# Side-chain changes in a nanobody against a DUF4286 family protein

The target was a DUF4286 family protein from Pseudomonadota: MLIARWNIDVRFGQKNNFTSAYKKWSEEVGNKVGLSQDKLRVTTGSIGVNESRFECEYTVESLEQLQKMWEDMSTMEAHQQFGKDLEPIIVSGSNRWEVFRVVDF

The starting binder was a 123-residue nanobody (VHH): EVQLVESGGGVVQPGGSLRLSCAASGFRFSFYNMYWYRQAAGIERELIAAISIGGSTKYVDSVKGRFTISRDNSENTMYLQMNSLRAEDTGLYYCARSPYPNDFIDNEDEYIWGQGTLVTVSS

This is the structural model for those sequences.
Amino acid sequence: MLIARWNIDVRFGQKNNFTSAYKKWSEEVGNKVGLSQDKLRVTTGSIGVNESRFECEYTVESLEQLQKMWEDMSTMEAHQQFGKDLEPIIVSGSNRWEVFRVVDF
Amino acid sequence: EVQLVESGGGVVQPGGSLRLSCAASGFRFSFYNMYWYRQAAGIERELIAAISIGGSTKYVDSVKGRFTISRDNSENTMYLQMNSLRAEDTGLYYCARSPYPNDFIDNEDEYIWGQGTLVTVSS
């Protein structure tokens, strides 16, 4: 079980524009590559994390599944357009993917 | 350690061909967008070809139809096939990797770079 986390900082005053763009992306891209809203968690900073920070998390079963999802996204125009729409509203250089292994107890 | 190692450069006559390779190690190659850049003497490094994790390609106009970028994820290697070479193609050729996995919002300043391989096109 893996968690893929996309991290970004949203510019002051742009949070509503970000969440609107992300909702559209989820509908046009996420659902088509198996990232339905029940597998998605979006958080913003509250205590100990800046309120500008968004973290979008997906649960995947394997690196192979993650690779296929990312390859499929990369061929979609709506995904490319999402990147262009975000450029003026995010802090440059703040976006990155991280992948975690879930630890079971 | 992340490493990119270019090879395949050399001296070739105008109209000739070369195939460059970029061997990658220390990271999951298939998760990253990859690029070829070149630098002629006295000129800033310029993008010449790009290949996405999904296999989509882009080229600068001066190399379209002559150069082909490709990748082999099972061998962790990217290639640049260069045909119909011209004197203007002379320069140091670099491979580059995007800074993060699946990075669809790129910043060239954060790329990971190889050391370069020299291509000389002369008669």

The site combined target helices running from Leu63 to Glu87, strand residues including Trp6, Arg96 and Trp97, and loop residues from Ile90 to Asn95. All structures and effects on binding were computed, not measured. Numbering is sequential along each chain and follows no antibody scheme.

All three binding loops of the nanobody took part. In CDR1, Arg28 and Ser30 hydrogen-bonded to target Gln67, while Phe31 lay against target Leu63, Leu66, Gln67 and Trp70. In CDR2, Ile53 met target Trp70 and Glu71, and the Gly54 backbone bonded to target Ser74. In CDR3, Tyr100 rested on target Arg96, and Pro101 and Asn102 on target Trp70. Binder Phe104 contacted target Trp6, His79, Phe82 and Gly83, with binder Ile105 against target Leu86, Ile90 and Asn95.

Each candidate was compared with the baseline, the best design up to that point.

## N102V

Replacing Asn102 in CDR3 with valine ranked far lower than the starting design. The asparagine had rested against target Trp70, and the candidate had no reliable binding pose. Valine is similar in size, so its branching or its lack of a polar amide may have been responsible.

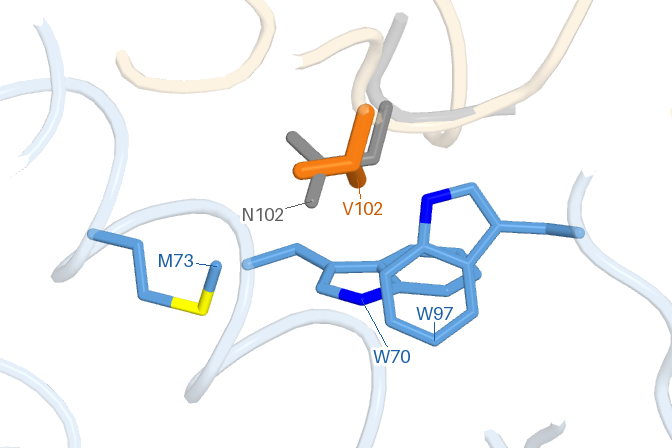
N102V is shown with the old side chain in gray, the new one in orange, and target Trp70, Met73 and Trp97 in blue. Throughout, dashed lines are the polar contacts of just the one model drawn; some don't hold up in repeat predictions, and the text doesn't count them.

## N107Q

Lengthening Asn107 in CDR3 to glutamine left the ranking about the same. The asparagine only grazed target Ser92, whereas glutamine settled against target Gly93. That contact brought no evident benefit, and the baseline stayed as it was.

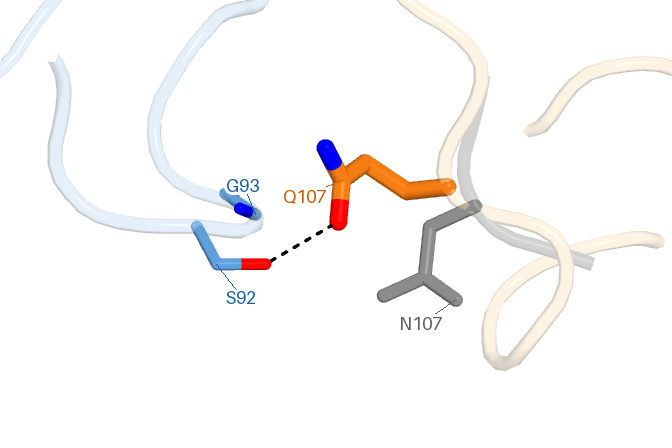
N107Q is shown beside target Ser92 and Gly93.

## S30H

Histidine in place of Ser30 in CDR1 was expected to reduce affinity. Serine had hydrogen-bonded to target Gln67, and a ring may have fitted poorly so close to the helix. The candidate could not be placed with confidence.

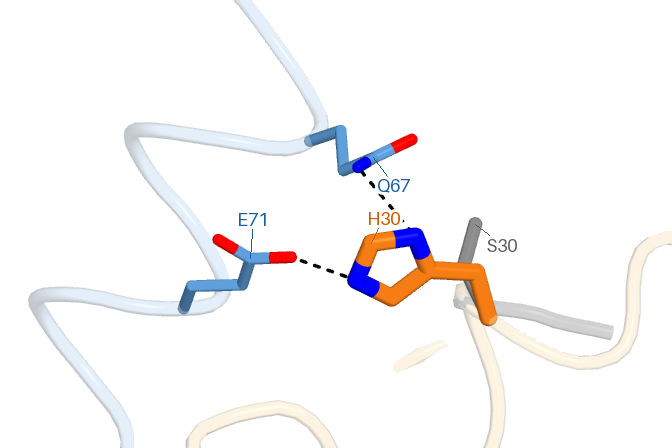
S30H is shown with target Gln67 and Glu71.

## N102F

With phenylalanine at binder position 102, the design ranked far lower. An aromatic ring might seem a natural partner for target Trp70, which the asparagine had touched, but no dependable pose emerged. The ring was perhaps too bulky for the space.

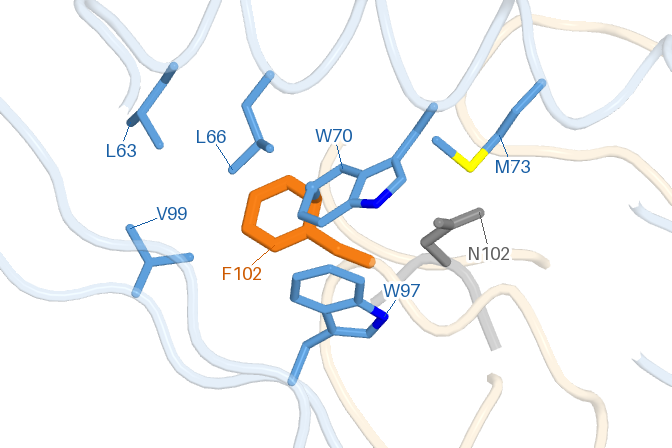
N102F is shown among target Leu63, Leu66, Trp70, Met73, Trp97 and Val99.

## S30M

The change of binder Ser30 to methionine ranked lower. Methionine is long and has no hydroxyl to reproduce the serine's bond to target Gln67. Either property could have mattered, since the pose was too uncertain to tell.

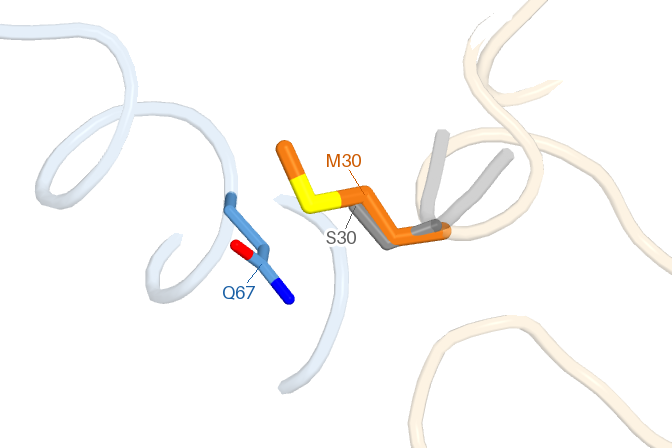
S30M is shown next to target Gln67.

## N102M

Methionine in place of binder Asn102 ranked lower, though by less than valine or phenylalanine. Its contacts could not be assigned reliably. A flexible chain may have adapted better beside target Trp70 while still lacking the amide's polarity.

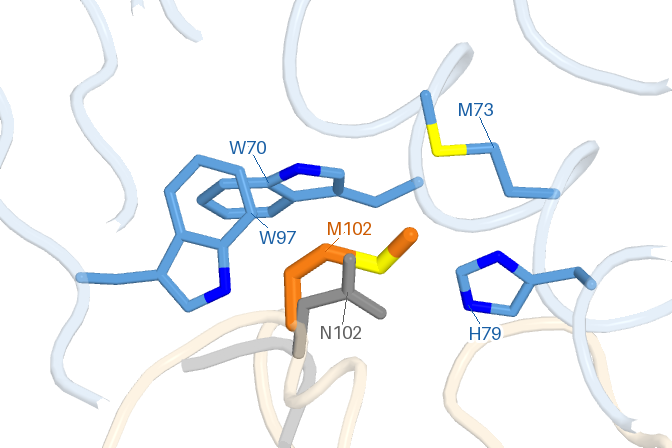
N102M is shown with target Trp70, Met73, His79 and Trp97.

## I105T

Changing Ile105 in CDR3 to threonine was expected to reduce affinity sharply. Isoleucine had covered target Leu86, Ile90 and Asn95, a largely hydrophobic patch. The candidate gave no trustworthy pose, plausibly because a shorter, polar side chain covered that patch poorly.

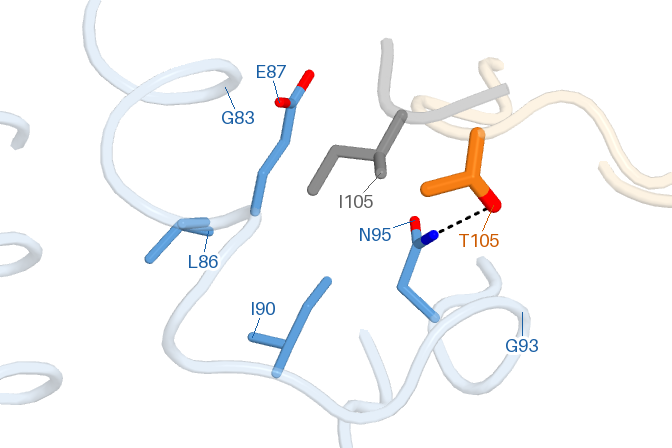
I105T is shown with target Gly83, Leu86, Glu87, Ile90, Gly93 and Asn95.

## F31N and S52L

Together, F31N in CDR1 and S52L in CDR2 ranked far lower. Binder Phe31 had spanned target Leu63, Leu66, Gln67 and Trp70, whereas binder Ser52 scarcely reached target Ser74. Loss of the ring seemed the likelier cause, but the pose was uncertain and neither change was tested alone.

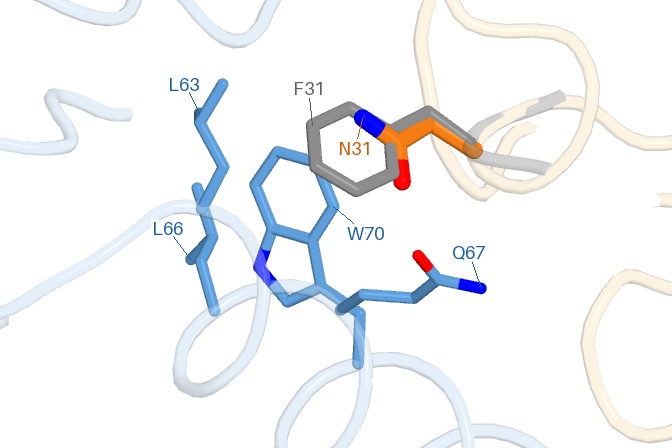
F31N is laid onto the earlier design's pose beside target Leu63, Leu66, Gln67 and Trp70.

## P101N

The candidate with asparagine for Pro101 in CDR3 ranked far lower. Proline had lain against target Trp70, and its ring also restricts the backbone. Losing both the nonpolar contact and that restraint could explain why no convincing complex was modelled.

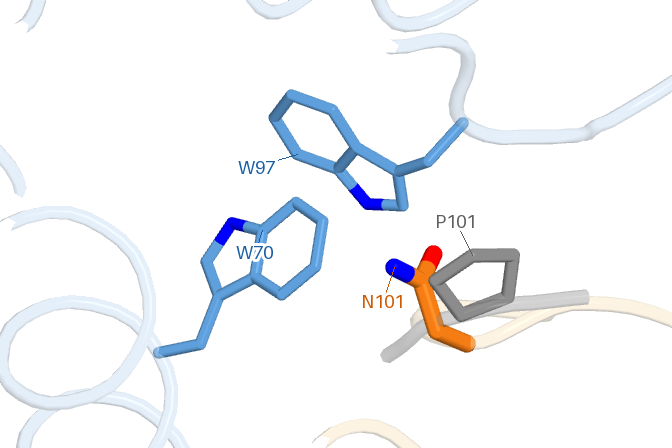
P101N is laid onto the earlier design's pose with target Trp70 and Trp97.

## S30G and S52N

Combining S30G in CDR1 with S52N in CDR2 ranked far higher, and both changes entered the baseline. Binder Gly30 gave up the serine's hydrogen bond and only brushed target Gln67. Binder Asn52, like the serine before it, hardly touched target Ser74. Elsewhere, binder Arg28 gained a salt bridge to target Glu64, and binder Ile53 lost contact with target Glu71.

The contacts at the changed positions did not explain so large a gain. Glycine may have let CDR1 settle differently, but neither change could be credited separately.

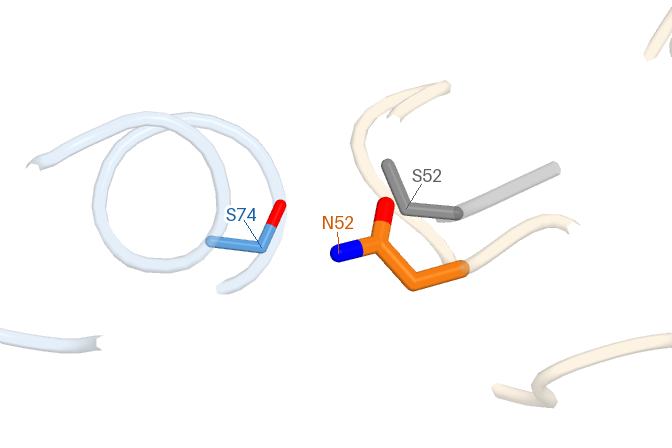
S52N is shown beside target Ser74.

## F31T and I53N

The binder changes F31T and I53N were expected to reduce affinity greatly. Both original side chains had touched target Trp70, and the phenylalanine also covered target Leu63, Leu66 and Gln67. Small polar replacements probably suited this mostly nonpolar surface badly, although no reliable pose was available to show it.

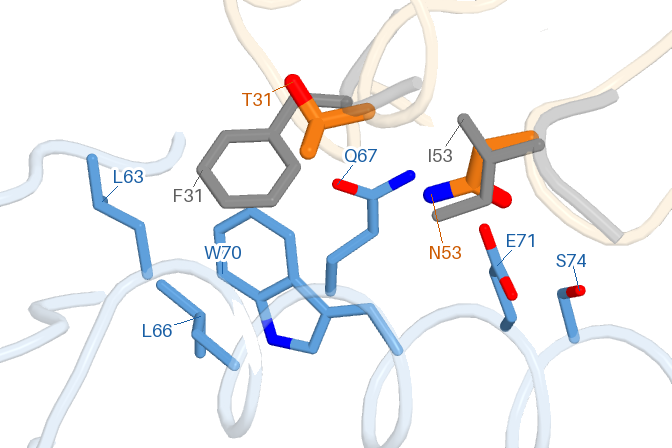
F31T and I53N are laid onto the earlier design's pose with target Leu63, Leu66, Gln67, Trp70, Glu71 and Ser74.

## F31E and I53F

Glutamate at binder position 31 with phenylalanine at 53 also ranked far lower. The binding mode was unresolved. Glutamate would have brought a charge to the target leucines formerly under the ring, and the new phenylalanine might have crowded target Trp70. Either could account for the drop.

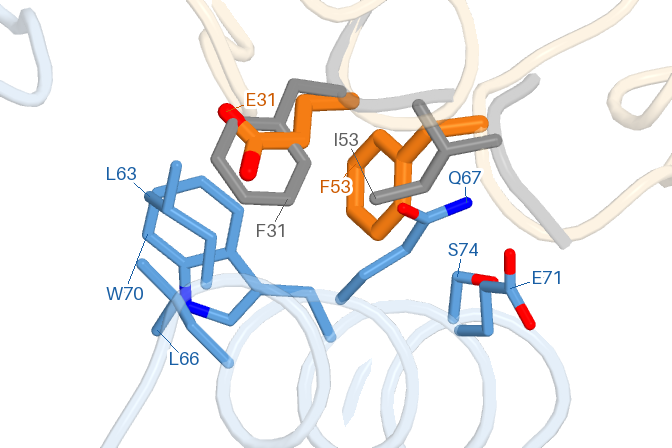
F31E and I53F are laid onto the earlier design's pose with target Leu63, Leu66, Gln67, Trp70, Glu71 and Ser74.

## N102F, revisited

On the current baseline, N102F again ranked far lower. Binder Asn102 now touched both target Trp70 and Trp97, yet phenylalanine still yielded no credible pose. Aromatic neighbours evidently did not guarantee room for another ring.

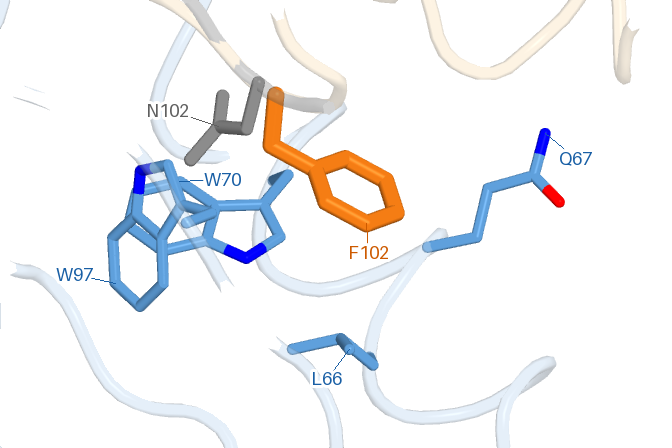
N102F is shown with target Leu66, Gln67, Trp70 and Trp97.

## N107Q, revisited

This time N107Q ranked higher, and it was carried forward. Binder Asn107 had only skimmed target Gly93 and Asn95. Glutamine, longer by one methylene, hydrogen-bonded to the backbone of both and lay against the glycine. Binder Tyr100 also gained a hydrogen bond to target Arg96, although binder Asp106 came near the like charge of target Glu87.

Since the same change had been neutral earlier, its value appeared to depend on how the rest of the nanobody was seated.

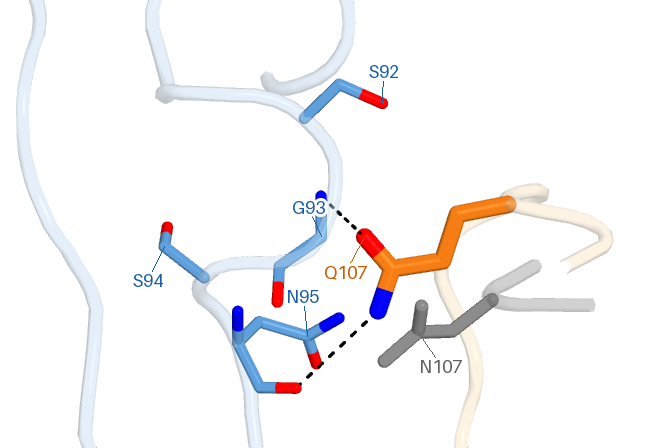
N107Q is shown with target Ser92, Gly93, Ser94 and Asn95.

## G30Q and G54T

Replacing binder Gly30 with glutamine and Gly54 with threonine ranked far lower. The first glycine had lightly touched target Gln67 and Glu71, and the second had bonded through its backbone to target Ser74. A side chain at either position may have obstructed the approach to the helix, but the candidate's placement was uncertain.

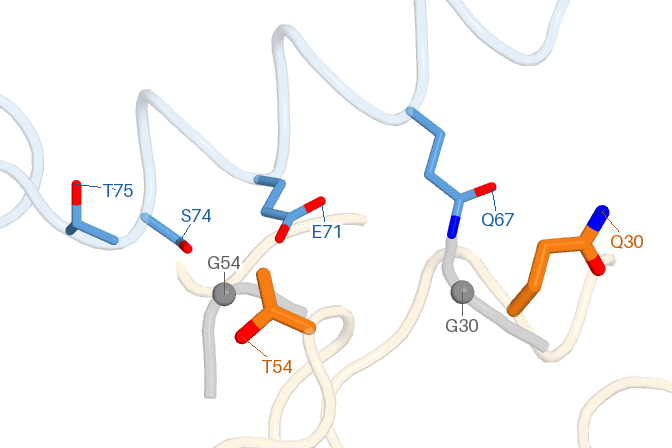
G30Q and G54T are shown with target Gln67, Glu71, Ser74 and Thr75.

## G30Y

Tyrosine at binder position 30 was expected to reduce affinity substantially. It made fuller contact with target Gln67 than glycine had. However, binder Arg28 lost its salt bridge to target Glu64 and its hydrogen bond to target Gln67, and binder Tyr100 lost its bond to target Arg96. Accommodating the ring seemed to disturb polar contacts across the interface.

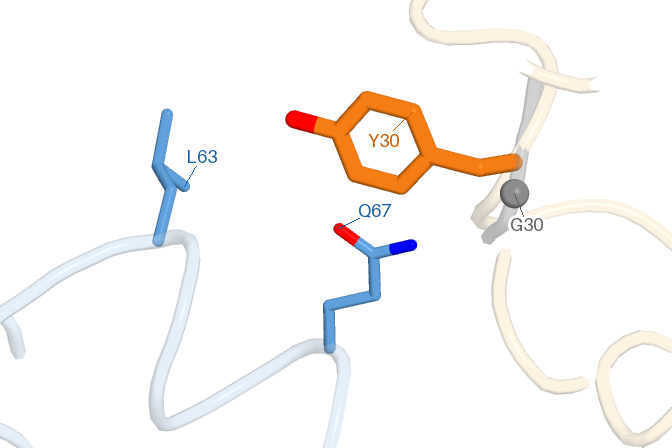
G30Y is shown beside target Leu63 and Gln67.

## I53T and G54P

The adjacent CDR2 changes I53T and G54P ranked far lower. Isoleucine had rested on target Trp70, and the glycine backbone had bonded to target Ser74. Threonine offers less nonpolar surface, while proline constrains the backbone and removes its amide hydrogen. Either may have contributed, and no firm pose was obtained.

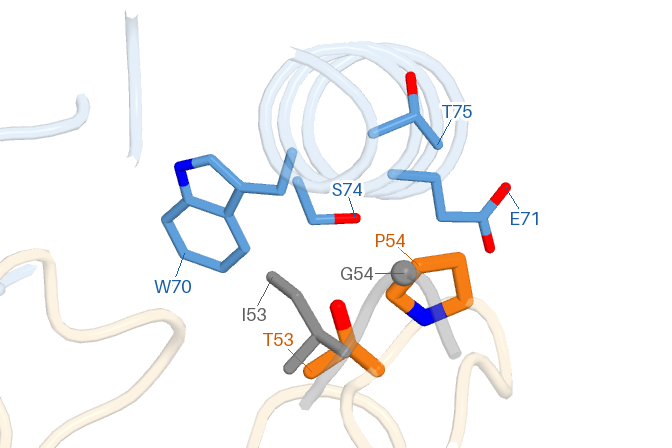
I53T and G54P are shown with target Trp70, Glu71, Ser74 and Thr75.

## Y100T

Threonine in place of Tyr100 in CDR3 was expected to enhance affinity, and it joined the baseline. Tyrosine had lain against target Arg96 and hydrogen-bonded to it. Threonine contacted target Asn95 and Arg96 and bonded to the backbone of target Trp97, suggesting that a short polar residue fitted more closely along the strand.

Elsewhere, the backbone of binder Gly30 gained a bond to target Gln67, and binder Ile53 regained contact with target Glu71. Binder Arg28 lost its salt bridge to target Glu64 and its bond to target Gln67, so neither appeared essential.

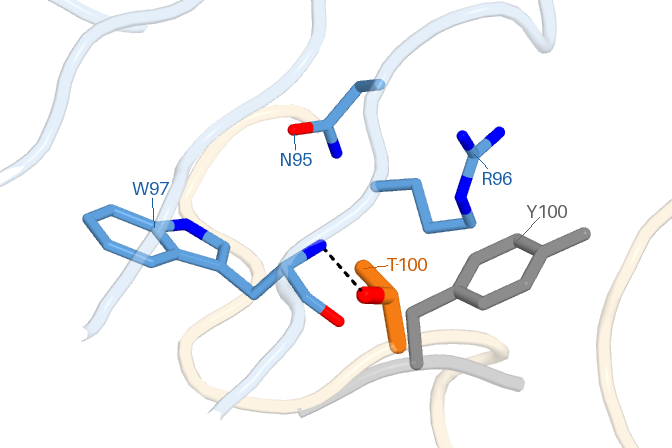
Y100T is shown with target Asn95, Arg96 and Trp97.

## G30N and N102E

The candidate carrying G30N and N102E ranked far lower. Binder Asn30 still hydrogen-bonded to target Gln67. Binder Glu102 stayed against target Trp70 and reached target His79 with a hydrogen bond, but gave up the asparagine's packing and backbone bond with target Trp97.

Binder Gln107 gained a bond to the backbone of target Asn95, while binder Arg28 and Phe31 lost contact with target Leu63 and Leu66, respectively. The new polar bonds apparently did not repay the lost packing, though each change's share was unknown.

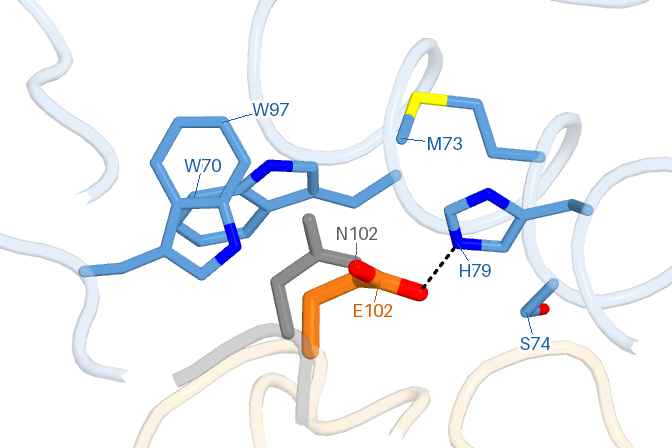
N102E is shown with target Trp70, Met73, Ser74, His79 and Trp97.

## The resulting design

The best design carried S30G, S52N, Y100T and N107Q, and ranked far higher than the start: EVQLVESGGGVVQPGGSLRLSCAASGFRFGFYNMYWYRQAAGIERELIAAINIGGSTKYVDSVKGRFTISRDNSENTMYLQMNSLRAEDTGLYYCARSPTPNDFIDQEDEYIWGQGTLVTVSS

In its confidently predicted interface, binder Asn52 hydrogen-bonded to the backbone of target Ser74, and binder Asp103 bonded to target Asn95. Binder Gln107 was no longer among the main contacts.

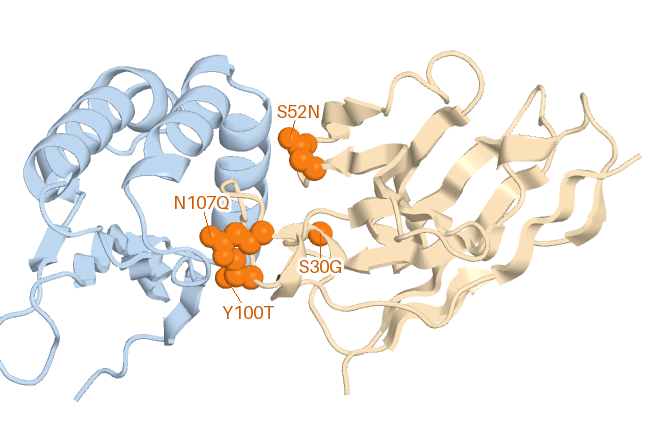
The whole complex is shown with the target in pale blue, the binder in pale orange, and side chains that differ from the start as orange spheres.

## What this target wants from a binder

The predictions favored nonpolar coverage around target Trp70, supplied by binder Phe31, Ile53 and Pro101, although positions 31 and 53 were only changed in pairs. They also favored a hydrophobic Ile105 on the binder against target Leu86 and Ile90. Binder Phe104 occupied the neighbouring aromatic patch but was never varied.

Along the target strand at Arg96 and Trp97, compact polar residues ranked best: threonine at binder position 100 and asparagine at 102. Beside the target helix, the best design had glycine at binder positions 30 and 54, each bonding through its backbone, and asparagine at 52. Glutamine at binder position 107 helped only once S30G and S52N were present.

On the binder, the predictions argued against bulk at 30, hydrophobic residues at 102, and the polar replacements tried at 101 and 105. Paired changes also suggested avoiding polar or charged residues at 31 and leaving Ile53 and Gly54 intact.